The target is the glutathione S-transferase GST-4.5 from Rhodobacterales. Its site comprises short stretches of two helices and the neighboring loops, where charged and nonpolar side chains lie together.

Target sequence: MTARYRLHYAPDNASLVIRLALEELGVAYETVLVDRRARAQKSPAYLALNPAGLIPVLETPGGAVFETGAILLWLADRHGALAPAPDDPARGTLLKWLFFLSNTLHPAMRMIFYPDQYAGADIDAQARLRTHMQTEAARHLDTLEAAASAHPDLFSGTTPSVIGLYLGPALRWLALYPAGETGWFDLARWPVLQAMAQALETRASASTAARAEGLGSAPFTAPTPADPPEGAAL

The binder is a nanobody (VHH) with this starting sequence: EVQLVESGGGVVQPGRSLRLSCAASGFSMRFRNMHWVRQAPGKGLEWIGNIFNDGETEYNPSLKSLVTISRDDSTNTLYLQMNSLRAEDTAIYYCARGSLSKSFKTYWGKGTLVTVSS

Predicted structure:
């Protein structure tokens, strides 16, 4: 059997990316619900695992790992799947697109979802930031669409890597959040990414995650708000 | 081209020990986890254990006291030491690279037959 992991999660949060990776790897893990309504991610016990107070955290036999991209890369290298190995010629290409997701796309998404955390209390500044970052996120998706065309193996939906496992949920969140303000986003604009997401959501990993977190039958290409059996997404 | 070739099988008496080897070529084991799996006559595949790239091992709990997996990355070779062999250990023994999940390509050796018989 594989090593035991504990995934600290909240429904439809970045921990979803890690759940998908663990399911694809077929490794044994258990989940620990982080009660966001009680701000459990800011508790002393959680901060001892992740001083940023953010979800996710993966507990491993060697210690806790945080940052979604770091956990993905750590798991891929630990288990020899989901990414080119360090000695593979494609390793550099994997790293640049993984860090594009972590450092470029995901921060833009956070500014769309939580503009108050970036622009402060000024409501007009928040609205300007959100609108600008929607334009930037669309440009980043154009860049990812071109990358997916150039690197079909890394962006495969049928033999997924950490890239697709991160990007599938990202496309879901862009379609859903913030509620009522997603009219700028139309997945059909990026047909290569759409095809990747469609293939990803037919996989057993996606079905298992969708049941566990209440994500619906088409969690990436036709998402609906999470209806989880436990916990809260917001 | 990824290739895995097992050796060291054969007929052994109950109670004896046996060491199997798996020679890997077409890739470096250094960054890979490796598995041993066996299939007894008429049975499904039974996972024996794996060894991580840092040498940490995991074993099937039912076999843990009977087996030891080791690796030599300088010769690109995986080993399975089996002790106190019993008739029920008669099986084809395979080494494998990759995830044993159906979701991923798993590279398998052709196997080596171990027969435990008086």
């Amino acid at each position: 059997m594989t090593a035991r992991y504990r995934l600290h999660y909240a429904p439809d949060n970045a921990s979803l990316v890690i759940r998908l990776a663990l399911e694809e790897l077929g490794v044994a893990y258990e989940t620990v619900l982080v009660d966001r309504r009680a701000r459990a991610q800011k508790s002393p016990a959680y901060l001892a695992l992740n001083p940023a107070g953010l979800i996710p955290v993966l507990e491993t036999p060697g210690g806790a790992v945080f940052e979604t991209g770091a956990i993905l890369l750590w798991l891929a290298d630990r288990h020899g799947a989901l990414a080119p190995a360090p000695d593979d010629p494609a390793r550099g290409t994997l790293l640049k697109w993984l860090f594009f997701l972590s450092n470029t796309l995901h921060p833009a998404m956070r500014m769309i979802f939580y503009p108050d955390q970036y622009a402060g209390a000024d409501i007009d500044a928040q609205a300007r930031l959100r609108t600008h970052m929607q334009t930037e996120a669309a440009r980043h998706l154009d860049t990812l669409e071109a990358a997916a065309s150039a690197h079909p193996d890394l962006f495969s939906g049928t033999t997924p890597s950490v890239i697709g496992l991160y990007l599938g949920p990202a496309l879901r969140w862009l379609a859903l959040y913030p509620a009522g303000e997603t009219g700028w986003f139309d997945l059909a604009r990026w047909p290569v990414l759409q095809a990747m997401a469609q293939a990803l959501e037919t996989r057993a990993s996606a079905s298992t995650a969708a049941r566990a977190e209440g994500l619906g039958s088409a969690p990436f290409t036709a998402p609906t708000p999470a209806d989880p059996p436990e916990g809260a997404a917001l | 081209e990824v290739q895995l070739v097992e050796s060291g099988g054969g007929v052994v008496q109950p109670g004896r020990s046996l060491r199997l080897s798996c020679a890997a070529s077409g890739f470096s084991m250094r960054f890979r986890n490796m598995h041993w799996v066996r299939q007894a006559p008429g049975k499904g595949l039974e996972w024996i254990g794996n060894i991580f790239n840092d040498g940490e091992t995991e074993y099937n709990p039912s076999l843990k006291s009977l087996v030891t997996i080791s690796r030599d990355d300088s010769t690109n070779t995986l080993y399975l030491q089996m002790n106190s062999l019993r008739a029920e250990d008669t099986a084809i023994y395979y080494c494998a690279r990759g995830s044993l999940s159906k979701s991923f390509k798993t590279y398998w050796g052709k196997g080596t037959l171990v027969t435990v018989s008086s």

Each chain is numbered sequentially, not by an antibody scheme. All structures and changes in binding are computed, and none is confirmed by experiment.

At the start, the binder's CDR1 loop reaches target R78, H79, P86 and D87, CDR2 gathers around R78, and CDR3 meets E24, L25, A81 and L82. Each round edits the running best, initially this design.

## Round 1: D54W

The predicted effect of D54W on binding is detrimental. Binder D54, in CDR2, forms a salt bridge with target R78, which a bulky, uncharged tryptophan cannot replace. That loss is a likely cause, although the variant cannot be placed reliably on the target. D54 stays.

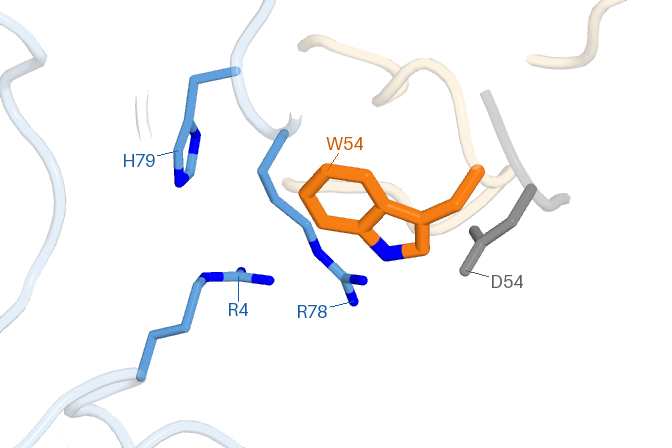
D54W beside target R4, R78 and H79, with the old side chain gray, the new one orange and target residues blue. Throughout, dashed lines are the polar contacts of just the one model drawn; some don't hold up in repeat predictions, and the text doesn't count them.

## Round 2: N50D and F52A

Following N50D and F52A in CDR2, the modelled complex shows impaired binding. Binder N50 has no persistent target contact, whereas F52 rests against target R78 and H79. Alanine would remove that aromatic surface, but the variant's placement is uncertain and the edits cannot be judged separately. Both are dropped.

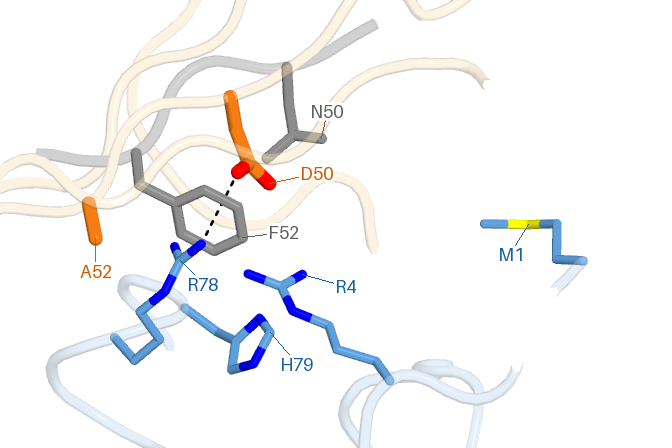
N50D and F52A with target M1, R4, R78 and H79.

## Round 3: F31I and F52L

F31I in CDR1, together with F52L, is predicted to disfavor binding. Binder F31 lies against target P86 and D87, as F52 does against R78 and H79. Branched side chains may cover these patches less well than flat rings, though no dependable structure shows this. Both phenylalanines remain.

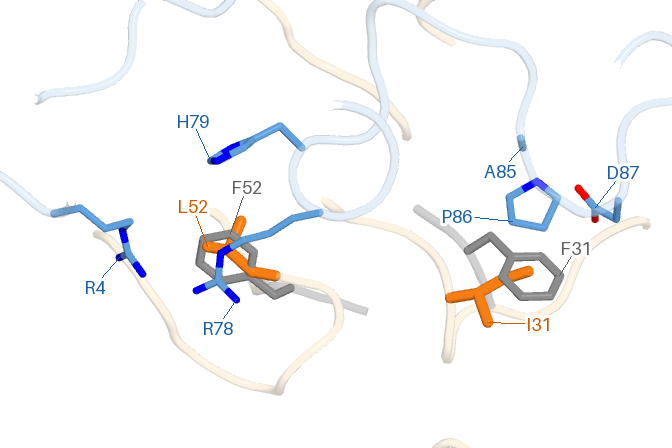
F31I and F52L with target R78, H79, P86 and D87.

## Round 4: S101T and S103N

The expected consequence of S101T and S103N in CDR3 is strengthened binding. Binder S101 hydrogen-bonds to the backbone of target E24, while its replacement only grazes L25. Position 103 goes from brushing target E24 and R203 to hydrogen-bonding with both the backbone and side chain of E24. The longer reach of asparagine plausibly helps, although neither edit is tested alone. The pair enters the running best.

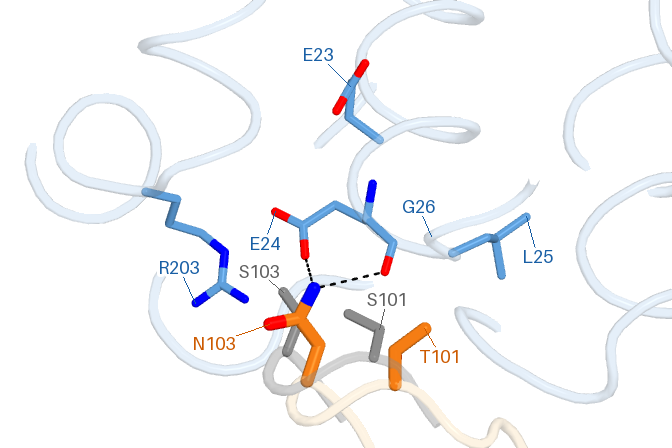
S101T and S103N with target E24, L25 and R203.

## Round 5: H35F and E58S

The variant with H35F and E58S is computed to be strongly destabilized in binding. Binder H35, in CDR1, has no lasting target contact, and E58, in CDR2, only skims target M1. These contacts do not explain so large a loss, and the variant has no trustworthy bound structure. Neither edit is kept.

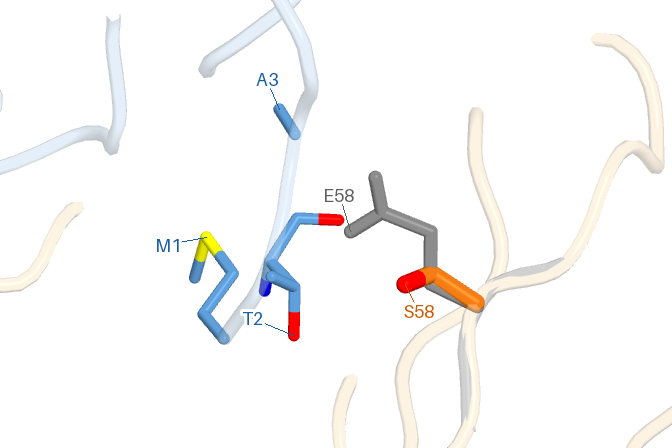
E58S, laid onto the earlier design's pose, near target M1, T2 and A3.

## Round 6: F31M

The effect of F31M on predicted binding is unfavorable. The ring of binder F31 covers target P86 and D87, and aromatic rings often pair well with proline. A flexible methionine may fit less snugly, though its contacts cannot be assigned. F31 is retained.

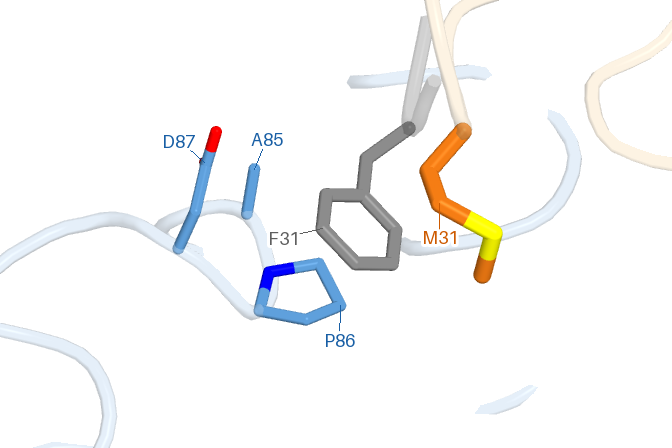
F31M, superimposed on the earlier design's pose, beside target A85, P86 and D87.

## Round 7: F52W

After F52W, the complex shows weaker predicted binding. In the running best, binder F52 leans on target R78. Tryptophan is also aromatic, so its greater size or different shape may be the difficulty, but the variant's orientation is unresolved. The edit is discarded.

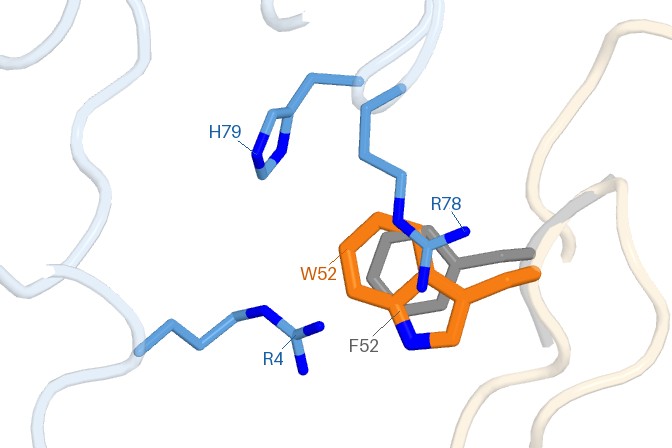
F52W with target R4, R78 and H79.

## Round 8: F52Q

F52Q is predicted to disfavor binding greatly. Glutamine substitutes a flexible, polar side chain for the ring that meets target R78, and no reliable complex emerges. The result suggests that this arginine is better served by a broad, flat face. F52 stays.

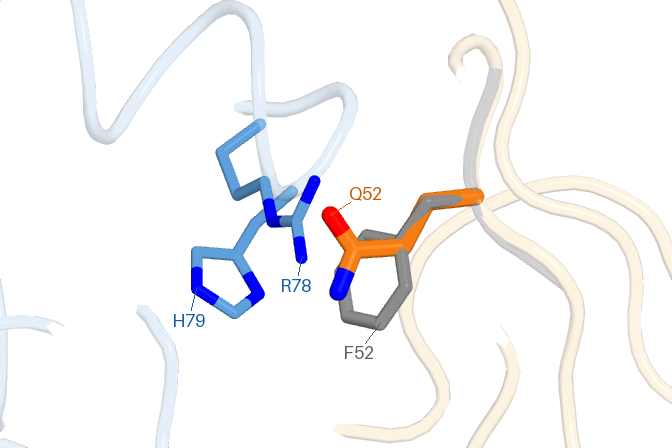
F52Q, laid onto the earlier design's pose, with target R78 and H79.

## Round 9: S99P

The computed consequence of S99P in CDR3 is stronger binding. Binder S99 lightly contacts target A81, and proline extends this light contact to H79 and G80. Elsewhere, binder E56 gains a salt bridge with target R4. Because proline restricts the backbone, it may hold CDR3 in a shape that seats the whole binder better. P99 is carried forward.

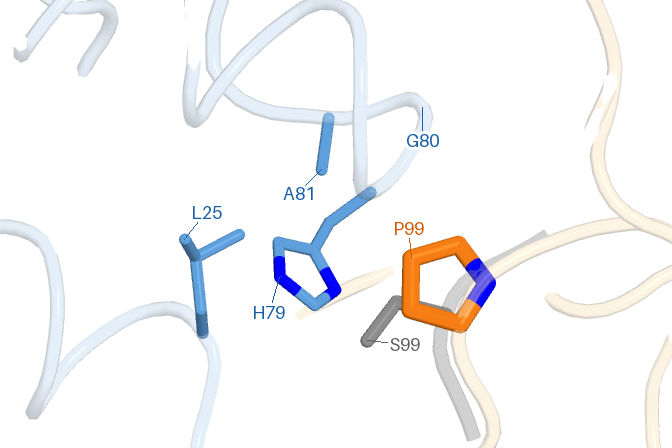
S99P with target L25, H79, G80 and A81.

## Round 10: N33L

N33L in CDR1 is predicted to stabilize binding. Binder N33 hydrogen-bonds to the backbone of target R78, whereas leucine nestles against H79. Burying an amide costs it its interactions with water, so a nonpolar contact of similar size may be worth more than the lost bond. L33 joins the running best.

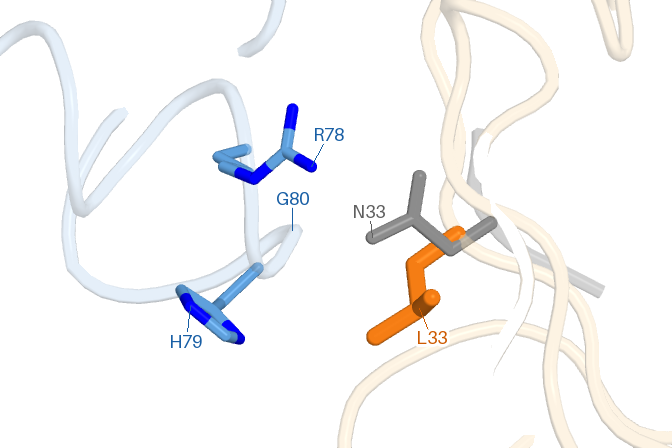
N33L with target R78, H79 and G80.

## Round 11: R32H

The modelled effect of R32H in CDR1 is detrimental to binding. Binder R32 forms a salt bridge with target D87, while histidine makes only glancing contact with A85. Shorter and mostly uncharged, it probably lacks both the reach and the charge to engage the aspartate. R32 remains.

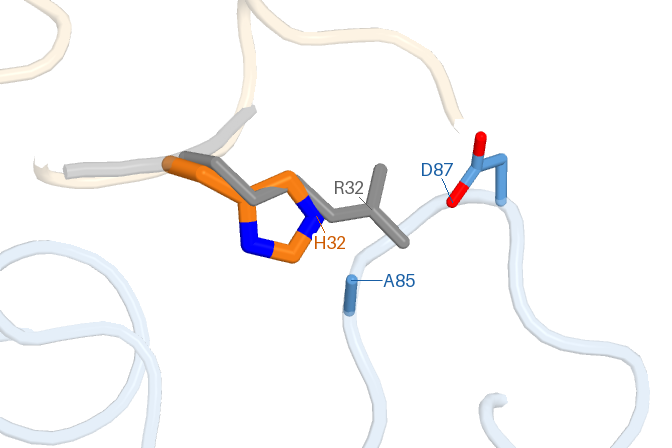
R32H beside target A85 and D87.

## Round 12: F31Y and R32H

Following F31Y and R32H, the complex shows impaired predicted binding. Tyrosine preserves the contacts of binder F31 with target P86 and D87, but H32 again trades the D87 salt bridge for a faint touch on A85. Since R32H is unfavorable alone, it could account for the loss, leaving the effect of tyrosine unknown. Both edits are dropped.

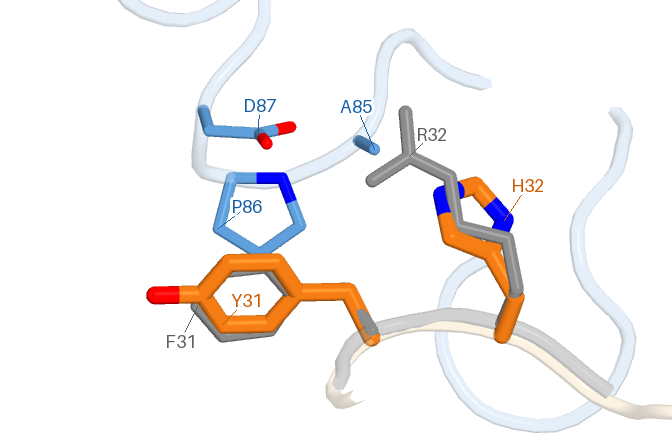
F31Y and R32H with target A85, P86 and D87.

## Round 13: S28I and T106P

S28I in CDR1 and T106P in CDR3 together favor binding in the model. Binder S28 scarcely reaches target D87, whereas I28 presses against it and hydrogen-bonds to it through the binder backbone. Position 106 makes no sustained target contact before or after.

Elsewhere, binder R32 settles against target A85, and binder T101 gains contact with G26 and a hydrogen bond to the L25 backbone. Binder F52 loses a contact that it has by this stage with target H79. The added surface of isoleucine, a loop stiffened by proline, or both may explain the gain. Both edits are kept.

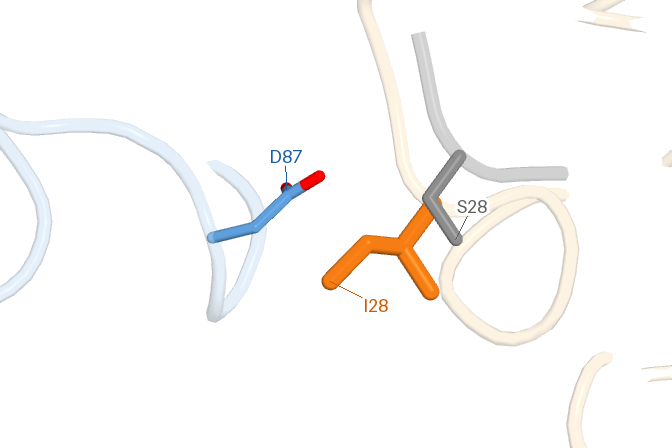
S28I beside target D87.

## Round 14: F27K

The predicted consequence of F27K in CDR1 is weakened binding. Binder F27 only brushes target D87, while K27 forms a salt bridge with D88. Binder R32 also pairs with D88 but leaves A85, and binder T101 gains contact with L25. These contacts do not readily explain the loss. Perhaps the phenylalanine supports the fold of CDR1, as it often does in antibodies. F27 stays.

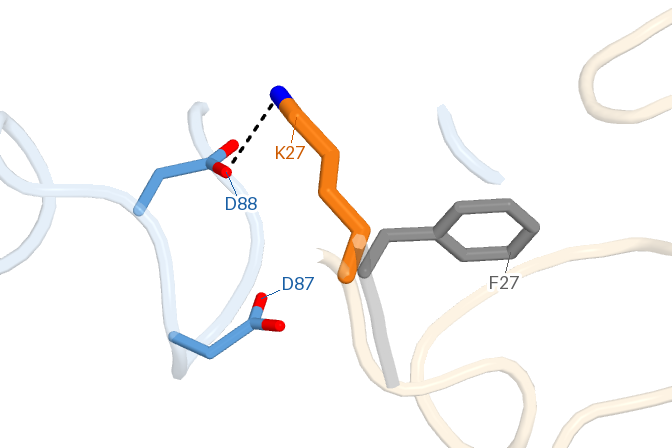
F27K with target D87 and D88.

## Round 15: I28V and F52W

The combination of I28V and F52W is computed to destabilize binding. Valine keeps the interactions of binder I28 with target D87. Tryptophan keeps those of F52 with target R4 and R78 and adds H79, but binder E56 loses its salt bridge with R4. The larger ring may disturb its neighbors, consistent with round 7, although valine could also contribute. Neither edit is kept.

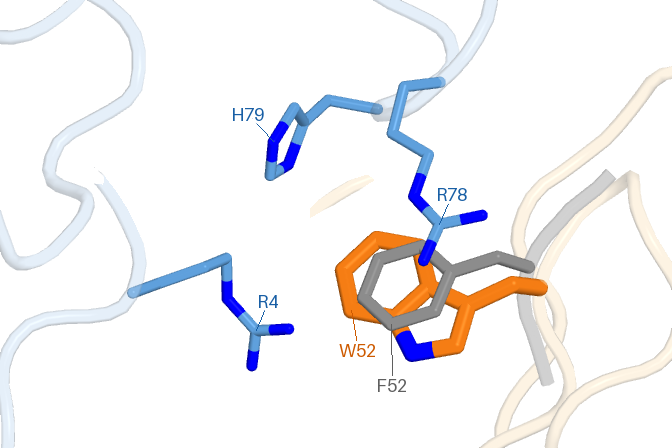
F52W among target R4, R78 and H79.

## Round 16: I28H and P99H

The expected effect of I28H and P99H on binding is unfavorable. Binder H28 retains the backbone hydrogen bond to target D87 but loses the close fit of isoleucine. Binder P99 by now sits against target G80 and A81, whereas H99 meets L25, H79 and A81 and hydrogen-bonds to the L25 backbone.

Although binder R32 gains a salt bridge with target D88, T101 loses its hold on L25 and G26, and N103 loses its bond to the E24 side chain. The new contacts may come at the expense of better ones, but neither edit is isolated. Both are discarded.

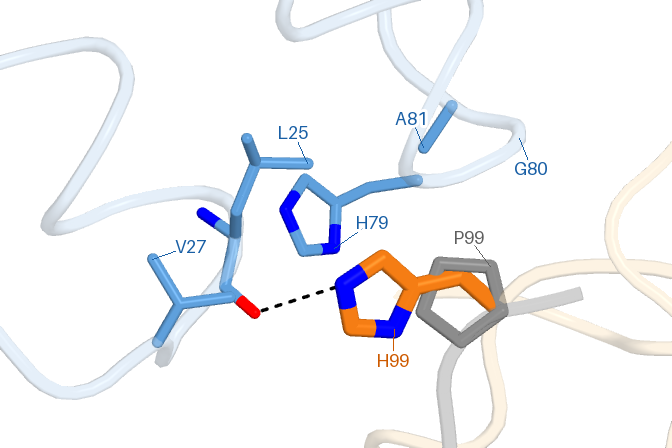
P99H with target L25, H79, G80 and A81.

## Round 17: I28Y and L33Q

Following I28Y and L33Q, the modelled complex shows greatly impaired binding. Tyrosine preserves the interactions of binder I28 with target D87, but Q33 only grazes R78 and H79, where leucine fits closely against H79. Binder F52 and T101 gain contact with target H79 and L25, respectively, while R32 leaves A85. Losing the nonpolar contact at position 33 is a plausible cause, in line with round 10, though tyrosine may share responsibility. The running best is unchanged.

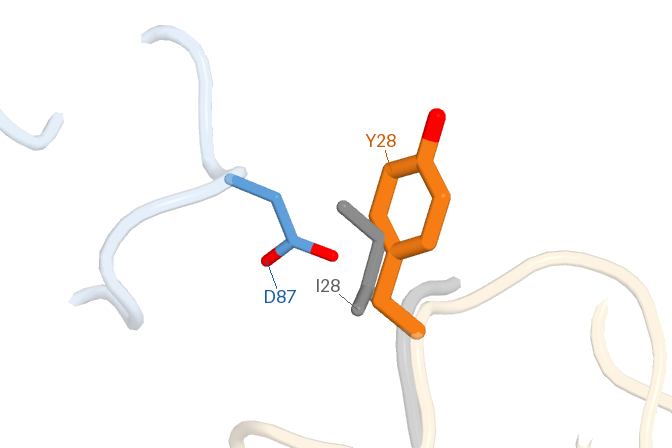
I28Y beside target D87.

## What the target wants from a binder

The overall best is the design from round 13, which carries S28I, N33L, S99P, S101T, S103N and T106P. It is predicted to bind far better than the starting design, and its interface is modelled with confidence.

Final sequence: EVQLVESGGGVVQPGRSLRLSCAASGFIMRFRLMHWVRQAPGKGLEWIGNIFNDGETEYNPSLKSLVTISRDDSTNTLYLQMNSLRAEDTAIYYCARGPLTKNFKPYWGKGTLVTVSS

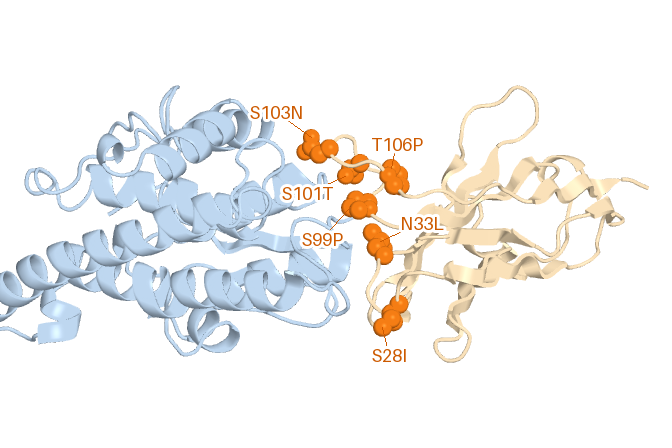
The final complex, with the target pale blue, the binder pale orange and side chains that differ from the start as orange spheres.

In CDR1, the predictions favor nonpolar I28 and aromatic F31 against the target's P86–D87 loop, a long, positive R32 paired with D87, and leucine at 33 against H79. In CDR2, they favor phenylalanine at 52 against target R4 and R78, with acidic D54, E56 and E58 supplying salt bridges to those arginines. In CDR3, they favor P99 against target G80 and A81, and polar T101 and N103 hydrogen-bonding to L25 and E24. Binder F104, never varied, covers target E24, L25, A81 and L82.

The predictions disfavor giving up the salt bridges at binder positions 32 and 54, replacing the ring at 31 with methionine, and making position 52 larger or polar. Polar amides at 33 also appear less suitable than leucine. Extra contacts alone are a poor guide, since the variants with K27 and H99 gain some and still lose predicted binding.